Interviewer: The target is RNA polymerase, sigma-24 subunit, ECF subfamily, from Odoribacteraceae.

Target sequence: MIQHASIDDSTLFERITRHDAEAFGIVMRRYAGALYAFAFRIVGDTLAAEDIVQEVFINLWEKRRKLSPGPSLRNFLYLAVRNLSLNHLRMQKNHLAQTNAYLFEQKAGLWVIEEERYRLLSEAIKQLPPRTATVIGYSCDGLSQEEIARKMGITVATVKLLKSHGIQKLKKILGPLSFLLVMMK

Starting nanobody, numbered sequentially: DVQLQESGGGSVQAGGSLTLSCTASGLNLRRILVGWYRQAPGKERELIATIFLDGATIYKDSVQGRFIITRDNTGDNTKSTVTLQMNRLKPEDTAVYYCNTLSARTGVETWGQGTRVTVSS

The predicted pose of the binder on its target:
Amino acid sequence: MIQHASIDDSTLFERITRHDAEAFGIVMRRYAGALYAFAFRIVGDTLAAEDIVQEVFINLWEKRRKLSPGPSLRNFLYLAVRNLSLNHLRMQKNHLAQTNAYLFEQKAGLWVIEEERYRLLSEAIKQLPPRTATVIGYSCDGLSQEEIARKMGITVATVKLLKSHGIQKLKKILGPLSFLLVMMK
Amino acid sequence: DVQLQESGGGSVQAGGSLTLSCTASGLNLRRILVGWYRQAPGKERELIATIFLDGATIYKDSVQGRFIITRDNTGDNTKSTVTLQMNRLKPEDTAVYYCNTLSARTGVETWGQGTRVTVSS
């Protein structure tokens, strides 16, 4: 094992802002495959997806002084890949690619691997009040509002209120990453 | 699969120069990131330079300005040569130097066997 998998992302991000090439190398090794998979699902082209992933890493390094230590590095990387991928489709000079860019804006969260999507949301969900976080968690698991109400011993009306409040708070917390909330029931 | 062959190591006096070469061969070389690492005795392997396909470069602060990484993808996608020009060498640059590739698509790494550089004071 050459890479130390236990160094957390916030530590790596802080080190990168201080010009640490070793931390940058660890980030590239940790994320290259996952970011490629995400980009490829958006653009449908091997070469374009690889170029997008490389551009994300180059931009991370070149803009490192402008980045605030502490934000989720993972969320930053996935947002950057999404934005570059959608821009790639919009820059193509054919109607199908431009139509797909509009559709992908609506569905991009579905193309993040389910395990990865839940992991990306977990930081935001931890910031919710406990009962609200529980309702959101069950909704992510696919339970109906009636099932959630039964499991929690509360009314469906209360589930609806907690879910609405939770989604509203998550949008504020996630900001540009709110696309991860697509298709939450 | 990518195959790596390193060359150019050796002994040199402090203040001198060496050029290391890494030849990568295999399919899909357009899709790899190339880096140079080094490992001094008793220390962990450390990244010292990386070059991207578009020519962008990254250096560890301790080698910035002394080391120059370049890449030549001559002819086709099956061969790539990456050079590390090392100038104004210091005894603390003594290490085994490794060429490394990282697939942007798979995250798979490939390492060379290493080439020894010894800098005498």
């Amino acid at each position: 094992m050459i890479q130390h998998a236990s160094i957390d992302d916030s530590t790596l991000f802080e080190r990168i802002t201080r010009h640490d090439a070793e931390a940058f190398g660890i980030v590239m090794r940790r994320y290259a495959g996952a970011l490629y998979a995400f980009a490829f699902r958006i653009v449908g082209d091997t070469l374009a997806a690889e170029d997008i992933v490389q551009e994300v890493f180059i931009n991370l390094w070149e803009k490192r002084r402008k980045l605030s230590p502490g934000p989720s590095l993972r969320n930053f990387l996935y947002l950057a890949v999404r934005n570059l991928s959608l821009n790639h489709l919009r820059m193509q000079k054919n109607h199908l690619a431009q139509t797909n860019a509009y559709l992908f804006e609506q569905k991009a969260g579905l193309w993040v691997i389910e395990e990865e999507r839940y992991r990306l949301l977990s930081e935001a969900i931890k910031q919710l009040p406990p009962r609200t976080a529980t309702v959101i968690g069950y909704s992510c698991d696919g339970l109906s509002q009636e099932e959630i109400a039964r499991k929690m011993g509360i009314t469906v009306a209360t589930v609806k209120l907690l879910k609405s409040h939770g989604i509203q708070k998550l949008k504020k917390i996630l900001g540009p990453l709110s696309f991860l909330l697509v298709m939450m029931k | 699969d990518v195959q790596l062959q390193e060359s150019g190591g050796g002994s040199v006096q402090a203040g001198g120069s060496l050029t290391l070469s890494c030849t990568a061969s295999g399919l899909n070389l357009r899709r790899i990131l190339v880096g140079w690492y080094r490992q001094a005795p008793g220390k962990e392997r450390e990244l010292i330079a990386t070059i991207f396909l578009d020519g962008a470069t990254i250096y560890k602060d301790s080698v910035q300005g002394r080391f120059i990484i370049t890449r030549d993808n001559t002819g086709d996608n099956t061969k790539s040569t990456v050079t590390l020009q090392m100038n104004r060498l210091k005894p603390e640059d003594t290490a085994v130097y490794y060429c490394n590739t990282l697939s942007a698509r798979t995250g798979v790494e490939t390492w060379g066997q290493g080439t020894r550089v010894t800098v005498s004071s």

Designer: Every structure and outcome here is computed, and none has experimental confirmation.

Interviewer: What happens with L102->I, A104->F and G107->L in the binder's CDR3?

Designer: The mutant underperforms the starting template in silico. Binder L102 originally rests against target M28 and R29, A104 grazes A32, G33, Y36 and V53, and G107 brushes G33. The mutant has no reliable placement. Added bulk may crowd the loop, but no single change can be blamed.

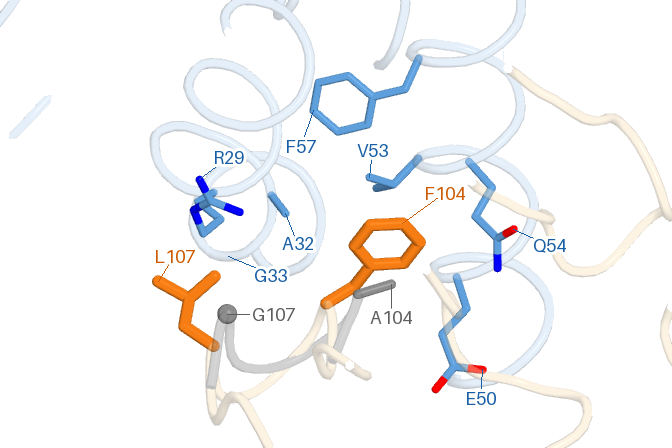
A104->F and G107->L near target A32, G33 and V53, with old side chains gray, new ones orange and target residues blue. The close-ups each come from a single predicted structure, whose polar contacts are dashed; the text follows the consensus of the predictions, so the two can differ.

Interviewer: And F52->H with L53->Y, in CDR2?

Designer: The calculation disfavors the pair. Binder F52 lies against target F24, M28, Q54, F57 and I58, a largely hydrophobic patch, while L53 meets Q54 and makes a backbone hydrogen bond to it. The new pose is uncertain, though polar histidine plausibly suits that patch less well.

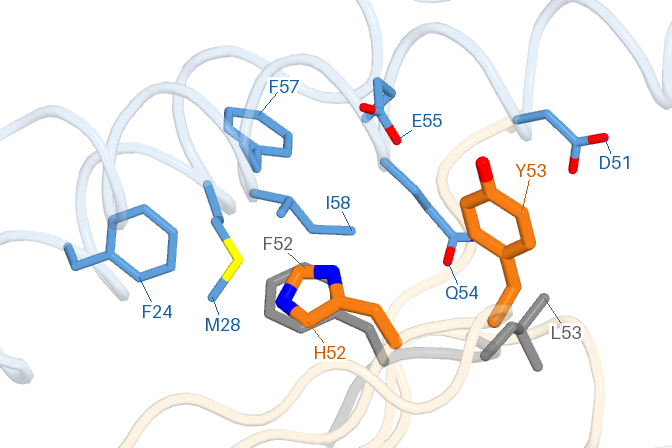
F52->H and L53->Y with target F24, M28, Q54 and F57.

Interviewer: How about I58->M in CDR2, with L102->Y?

Designer: This mutant scores below the template and finds no dependable pose. Binder I58 normally contacts target aromatics F24 and W61. A more flexible methionine there, or a bulky tyrosine beside target M28 and R29, could disturb the fit.

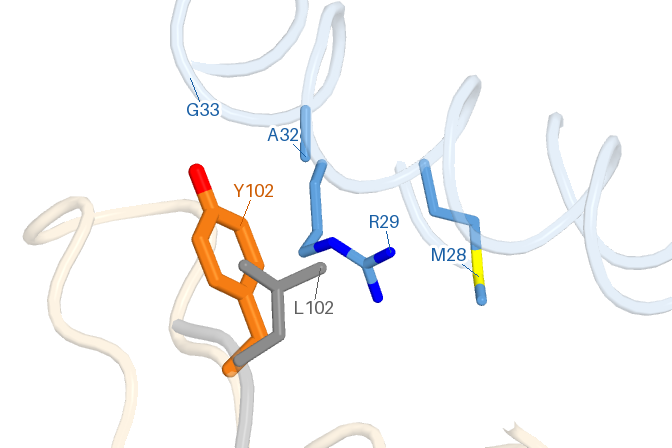
L102->Y beside target M28, R29, A32 and G33.

Interviewer: What does A104->G do alone?

Designer: It is predicted to be deleterious, and the binder's position becomes uncertain. Alanine makes only glancing contact, but losing its methyl group may leave a gap near target A32 and Y36 or loosen CDR3.

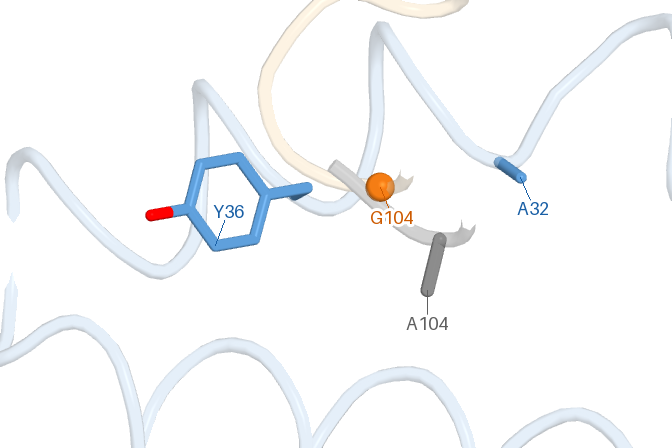
A104->G near target A32 and Y36.

Interviewer: What about L33->Q in CDR1, with I58->Y?

Designer: The mutant is much less likely to bind, by the model. Binder L33 leans on target Q54, and binder I58 on F24 and W61. The changes add polarity and bulk at these nonpolar side chains, but without a trustworthy pose, the cause stays open.

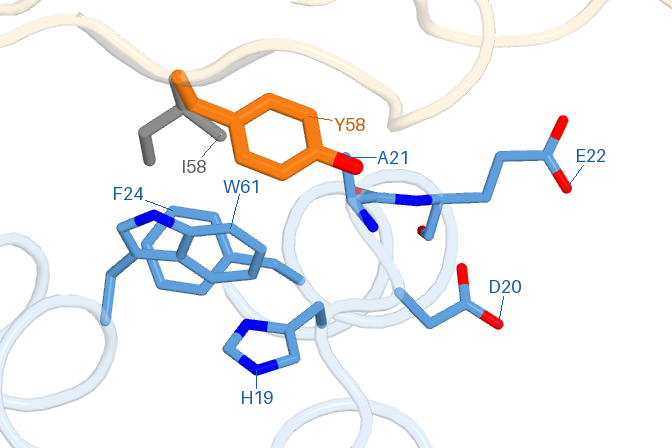
I58->Y, laid onto the template's pose, near target F24 and W61.

Interviewer: And A104->V?

Designer: It outperforms the template in silico by a wide margin and replaces it. Where alanine only skimmed the surface, valine sits against target E50 and V53, suggesting that a small branched group fills spare room. Binder L53 also gains contact with target E50, while binder L33 and A56 lose target Q54 and I58, respectively.

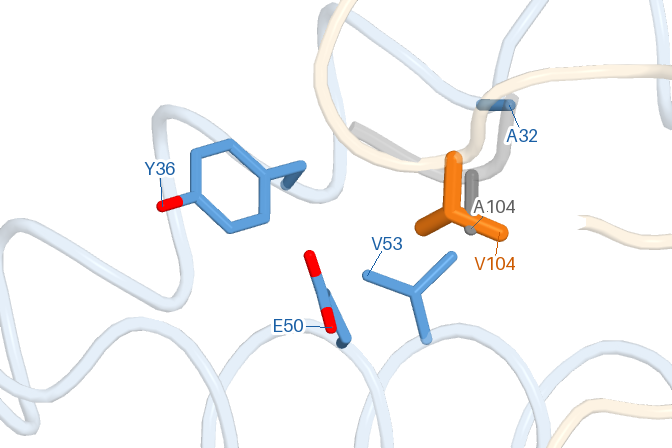
A104->V with target A32, Y36, E50 and V53.

Interviewer: How do F52->Y, V104->S and R105->Y fare?

Designer: They are strongly disfavored by the calculation, which yields no settled pose. Tyrosine brings a hydroxyl to binder F52's greasy patch, and serine gives up valine's nonpolar bulk. Replacing binder R105 in CDR3, which touches target Y36, removes the charge behind its salt bridge with E50. Any of these could matter.

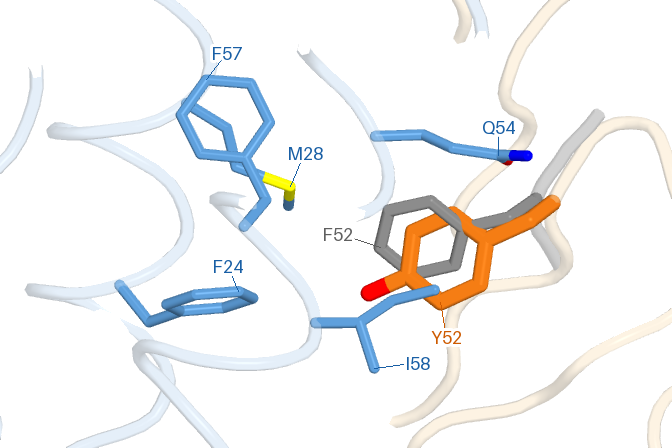
F52->Y, laid onto the template's pose, with target F24, M28 and F57.

Interviewer: What about N28->D and L33->I in CDR1?

Designer: The pair scores above the template and is carried forward. Binder position 28 has no lasting target contact either way. Binder I33 lightly touches target F57, where leucine had no stable partner, and V104 gains target Y36. Subtly better seating is possible, but neither change is tested alone.

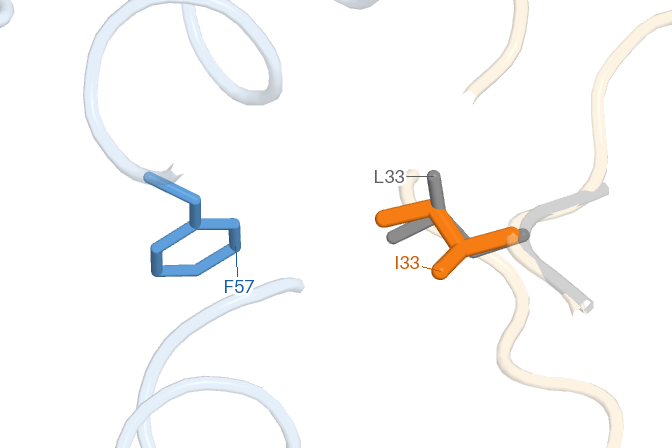
L33->I near target F57.

Interviewer: And L53->T, D54->S and I58->V in CDR2?

Designer: Together they are predicted to be beneficial, giving a new template. Binder T53 gives up leucine's contact with target E50, but keeps the backbone hydrogen bond to Q54 and adds another, as its hydroxyl allows. Binder S54 grazes target I58, whereas aspartate lay against Q54, and V58 retains F24 and W61.

Binder I33 and V104 now reach target Q54 too. Closer engagement of that glutamine may outweigh the losses: binder R31's salt bridges to target E50 and D51, and L102's contact with A32.

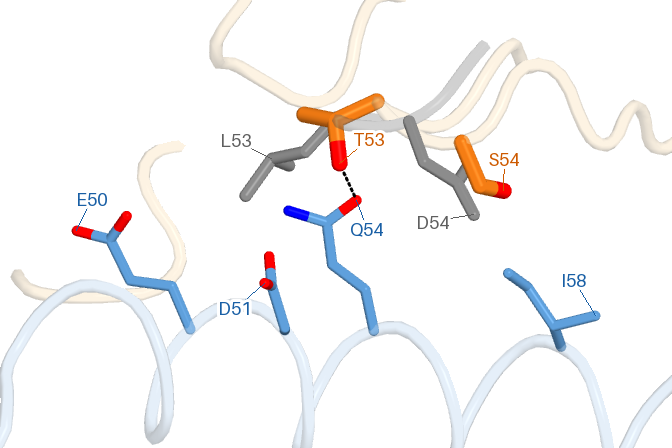
L53->T and D54->S with target E50, D51, Q54 and I58.

Interviewer: What does F52->S do alone?

Designer: It scores far below the template. Serine merely brushes target Q54 and I58, abandoning phenylalanine's contacts with F24, M28 and F57, and binder V104 loses target Y36. This isolated change suggests that the ring anchors the interface by covering hydrophobic surface.

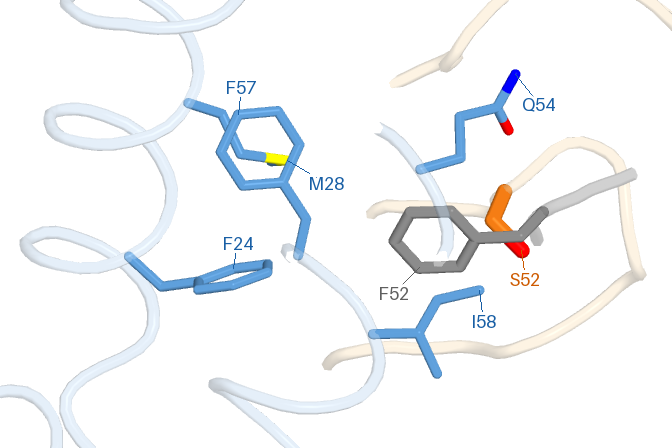
F52->S with target F24, M28, Q54, F57 and I58.

Interviewer: How about R31->L in CDR1, with F52->W and R105->F?

Designer: The model rates binding as far less likely and cannot place the mutant reliably. In the template, binder R31 has no persistent partner, F52 covers its patch and R105 rests on target Y36. Tryptophan may be too large, but both arginine replacements confound that reading.

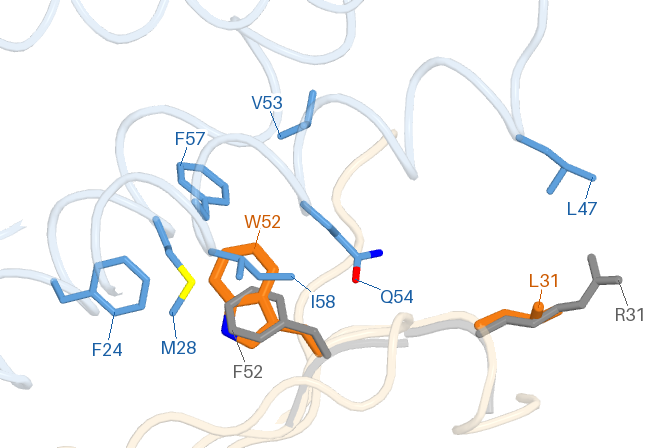
F52->W and R31->L, laid onto the template's pose, with target F24, L47 and F57.

Interviewer: And V104->H with E109->D, in CDR3?

Designer: This mutant underperforms heavily in silico. Binder H104 still meets target E50 and Q54, and hydrogen-bonds to Q54, but loses valine's contacts with Y36 and V53. Binder D109 preserves glutamate's salt bridge to target R29. The lost nonpolar packing is the likelier cause, although the shorter acid may contribute.

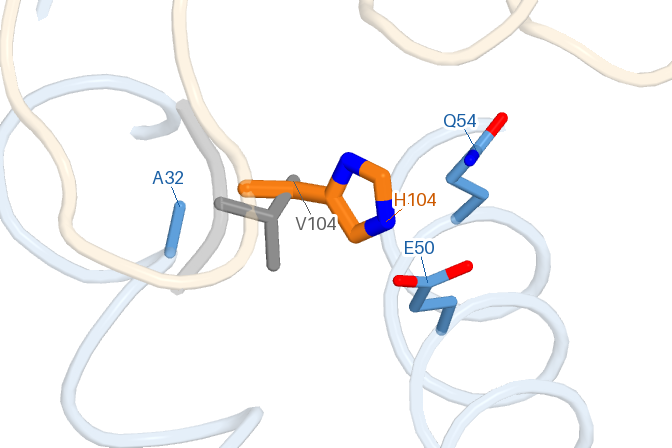
V104->H near target A32, E50 and Q54, with the template laid onto the new pose.

Interviewer: What about F52->W, T53->V and V58->I?

Designer: The calculation strongly disfavors them. Binder W52 and I58 touch the same target residues as their predecessors. V53 keeps the backbone hydrogen bond to target Q54 but, lacking a hydroxyl, loses the other. That may contribute, though the contacts alone hardly explain so large a drop.

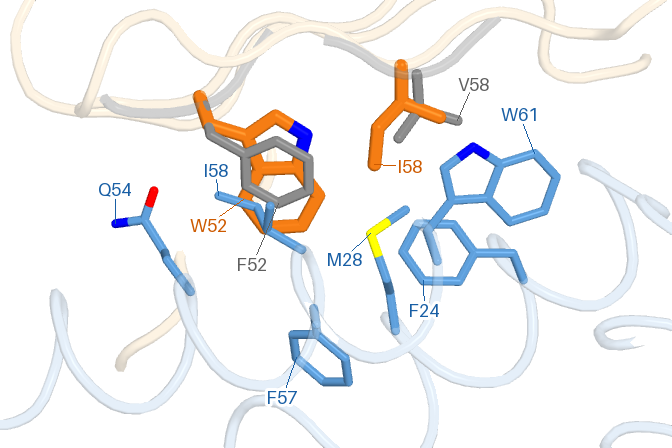
F52->W and V58->I with target F24, M28, F57 and W61.

Interviewer: How do F52->M, T53->S and L102->D compare?

Designer: They are predicted to be highly deleterious, with no clear pose. Methionine lacks the flat ring of binder F52, serine drops threonine's methyl beside target Q54, and aspartate puts a charge where leucine meets target M28. Each could erode packing.

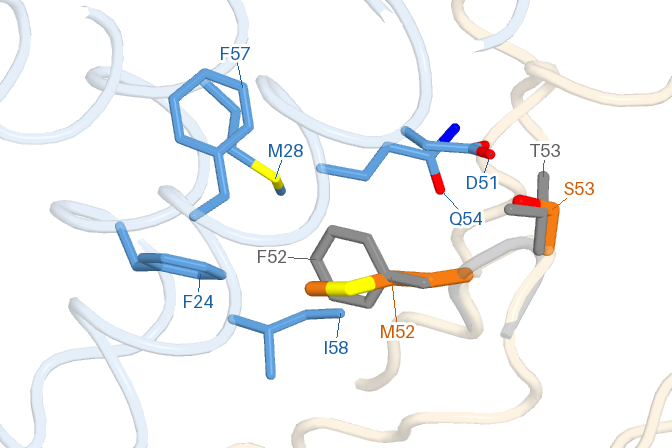
F52->M and T53->S, laid onto the template's pose, with target M28, Q54 and F57.

Interviewer: And T53->Y with S54->E?

Designer: The pair scores below the template. Binder Y53 contacts and hydrogen-bonds to target D51, but of threonine's hydrogen bonds to Q54 keeps only the backbone one. Binder E54 loses serine's light touch on target I58. Binder R31 regains its salt bridges to target E50 and D51 and hydrogen-bonds to the backbone of target L47, which apparently does not compensate.

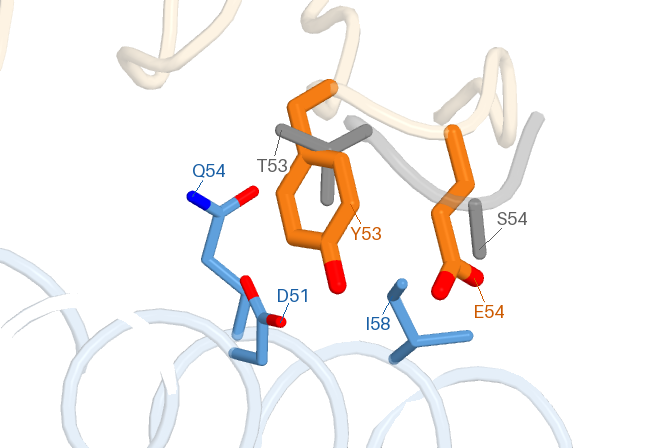
T53->Y and S54->E with target D51, Q54 and I58.

Interviewer: What happens with F52->W and R105->L?

Designer: The mutant falls far below the template in silico, and its placement is unresolved. The changes enlarge the binder's ring at target F24 and F57 and remove the arginine lying against Y36. Every mutant with W52 scores poorly, but tryptophan never appears alone.

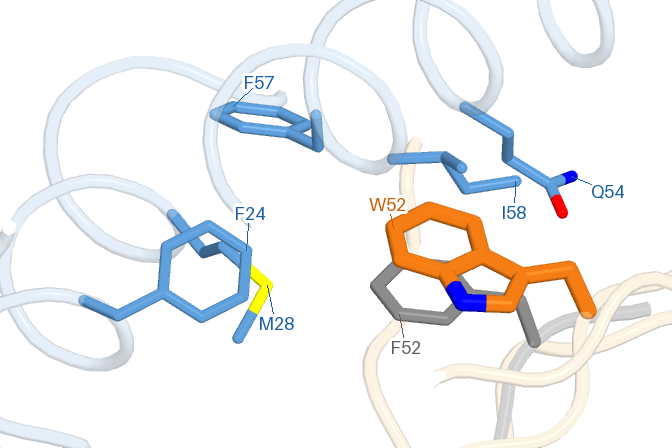
F52->W with target F24, M28, Q54, F57 and I58.

Interviewer: Which design comes out best overall?

Designer: The template carrying N28->D, L33->I, L53->T, D54->S, I58->V and A104->V. It scores far above the start, with a confidently predicted interface.

Its sequence is: DVQLQESGGGSVQAGGSLTLSCTASGLDLRRIIVGWYRQAPGKERELIATIFTSGATVYKDSVQGRFIITRDNTGDNTKSTVTLQMNRLKPEDTAVYYCNTLSVRTGVETWGQGTRVTVSS

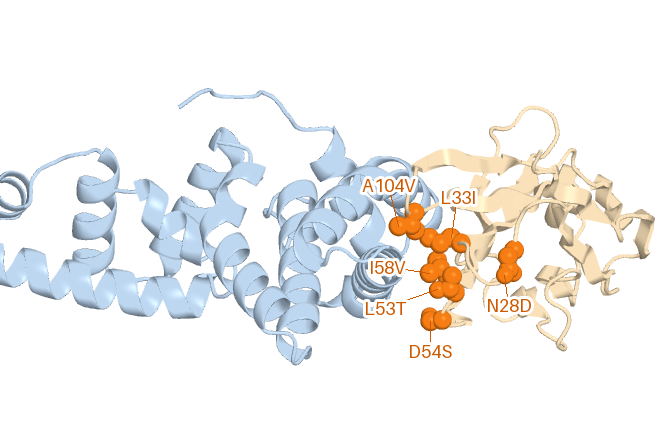
The whole final complex, target pale blue and binder pale orange, with side chains that differ from the start as orange spheres.

Interviewer: What does this target want from a binder?

Designer: The predictions favor compact packing against its helices. The clearest evidence supports phenylalanine at binder position 52, covering target F24, M28, F57 and I58, and valine at 104, meeting Y36, E50, V53 and Q54. With less direct support, they favor binder T53 hydrogen-bonding to target Q54, I33 packing beside it, and V58 against F24 and W61.

The best design also keeps binder L102 on target M28 and R105 on Y36. Target R29 takes a salt bridge from binder E109 and a hydrogen bond from framework Y37.

The calculations argue against shrinking binder positions 52 or 104 and, more tentatively, against larger or more polar rings there. Extra salt bridges or hydrogen bonds do not appear to justify sacrificing nonpolar packing or threonine's hold on target Q54.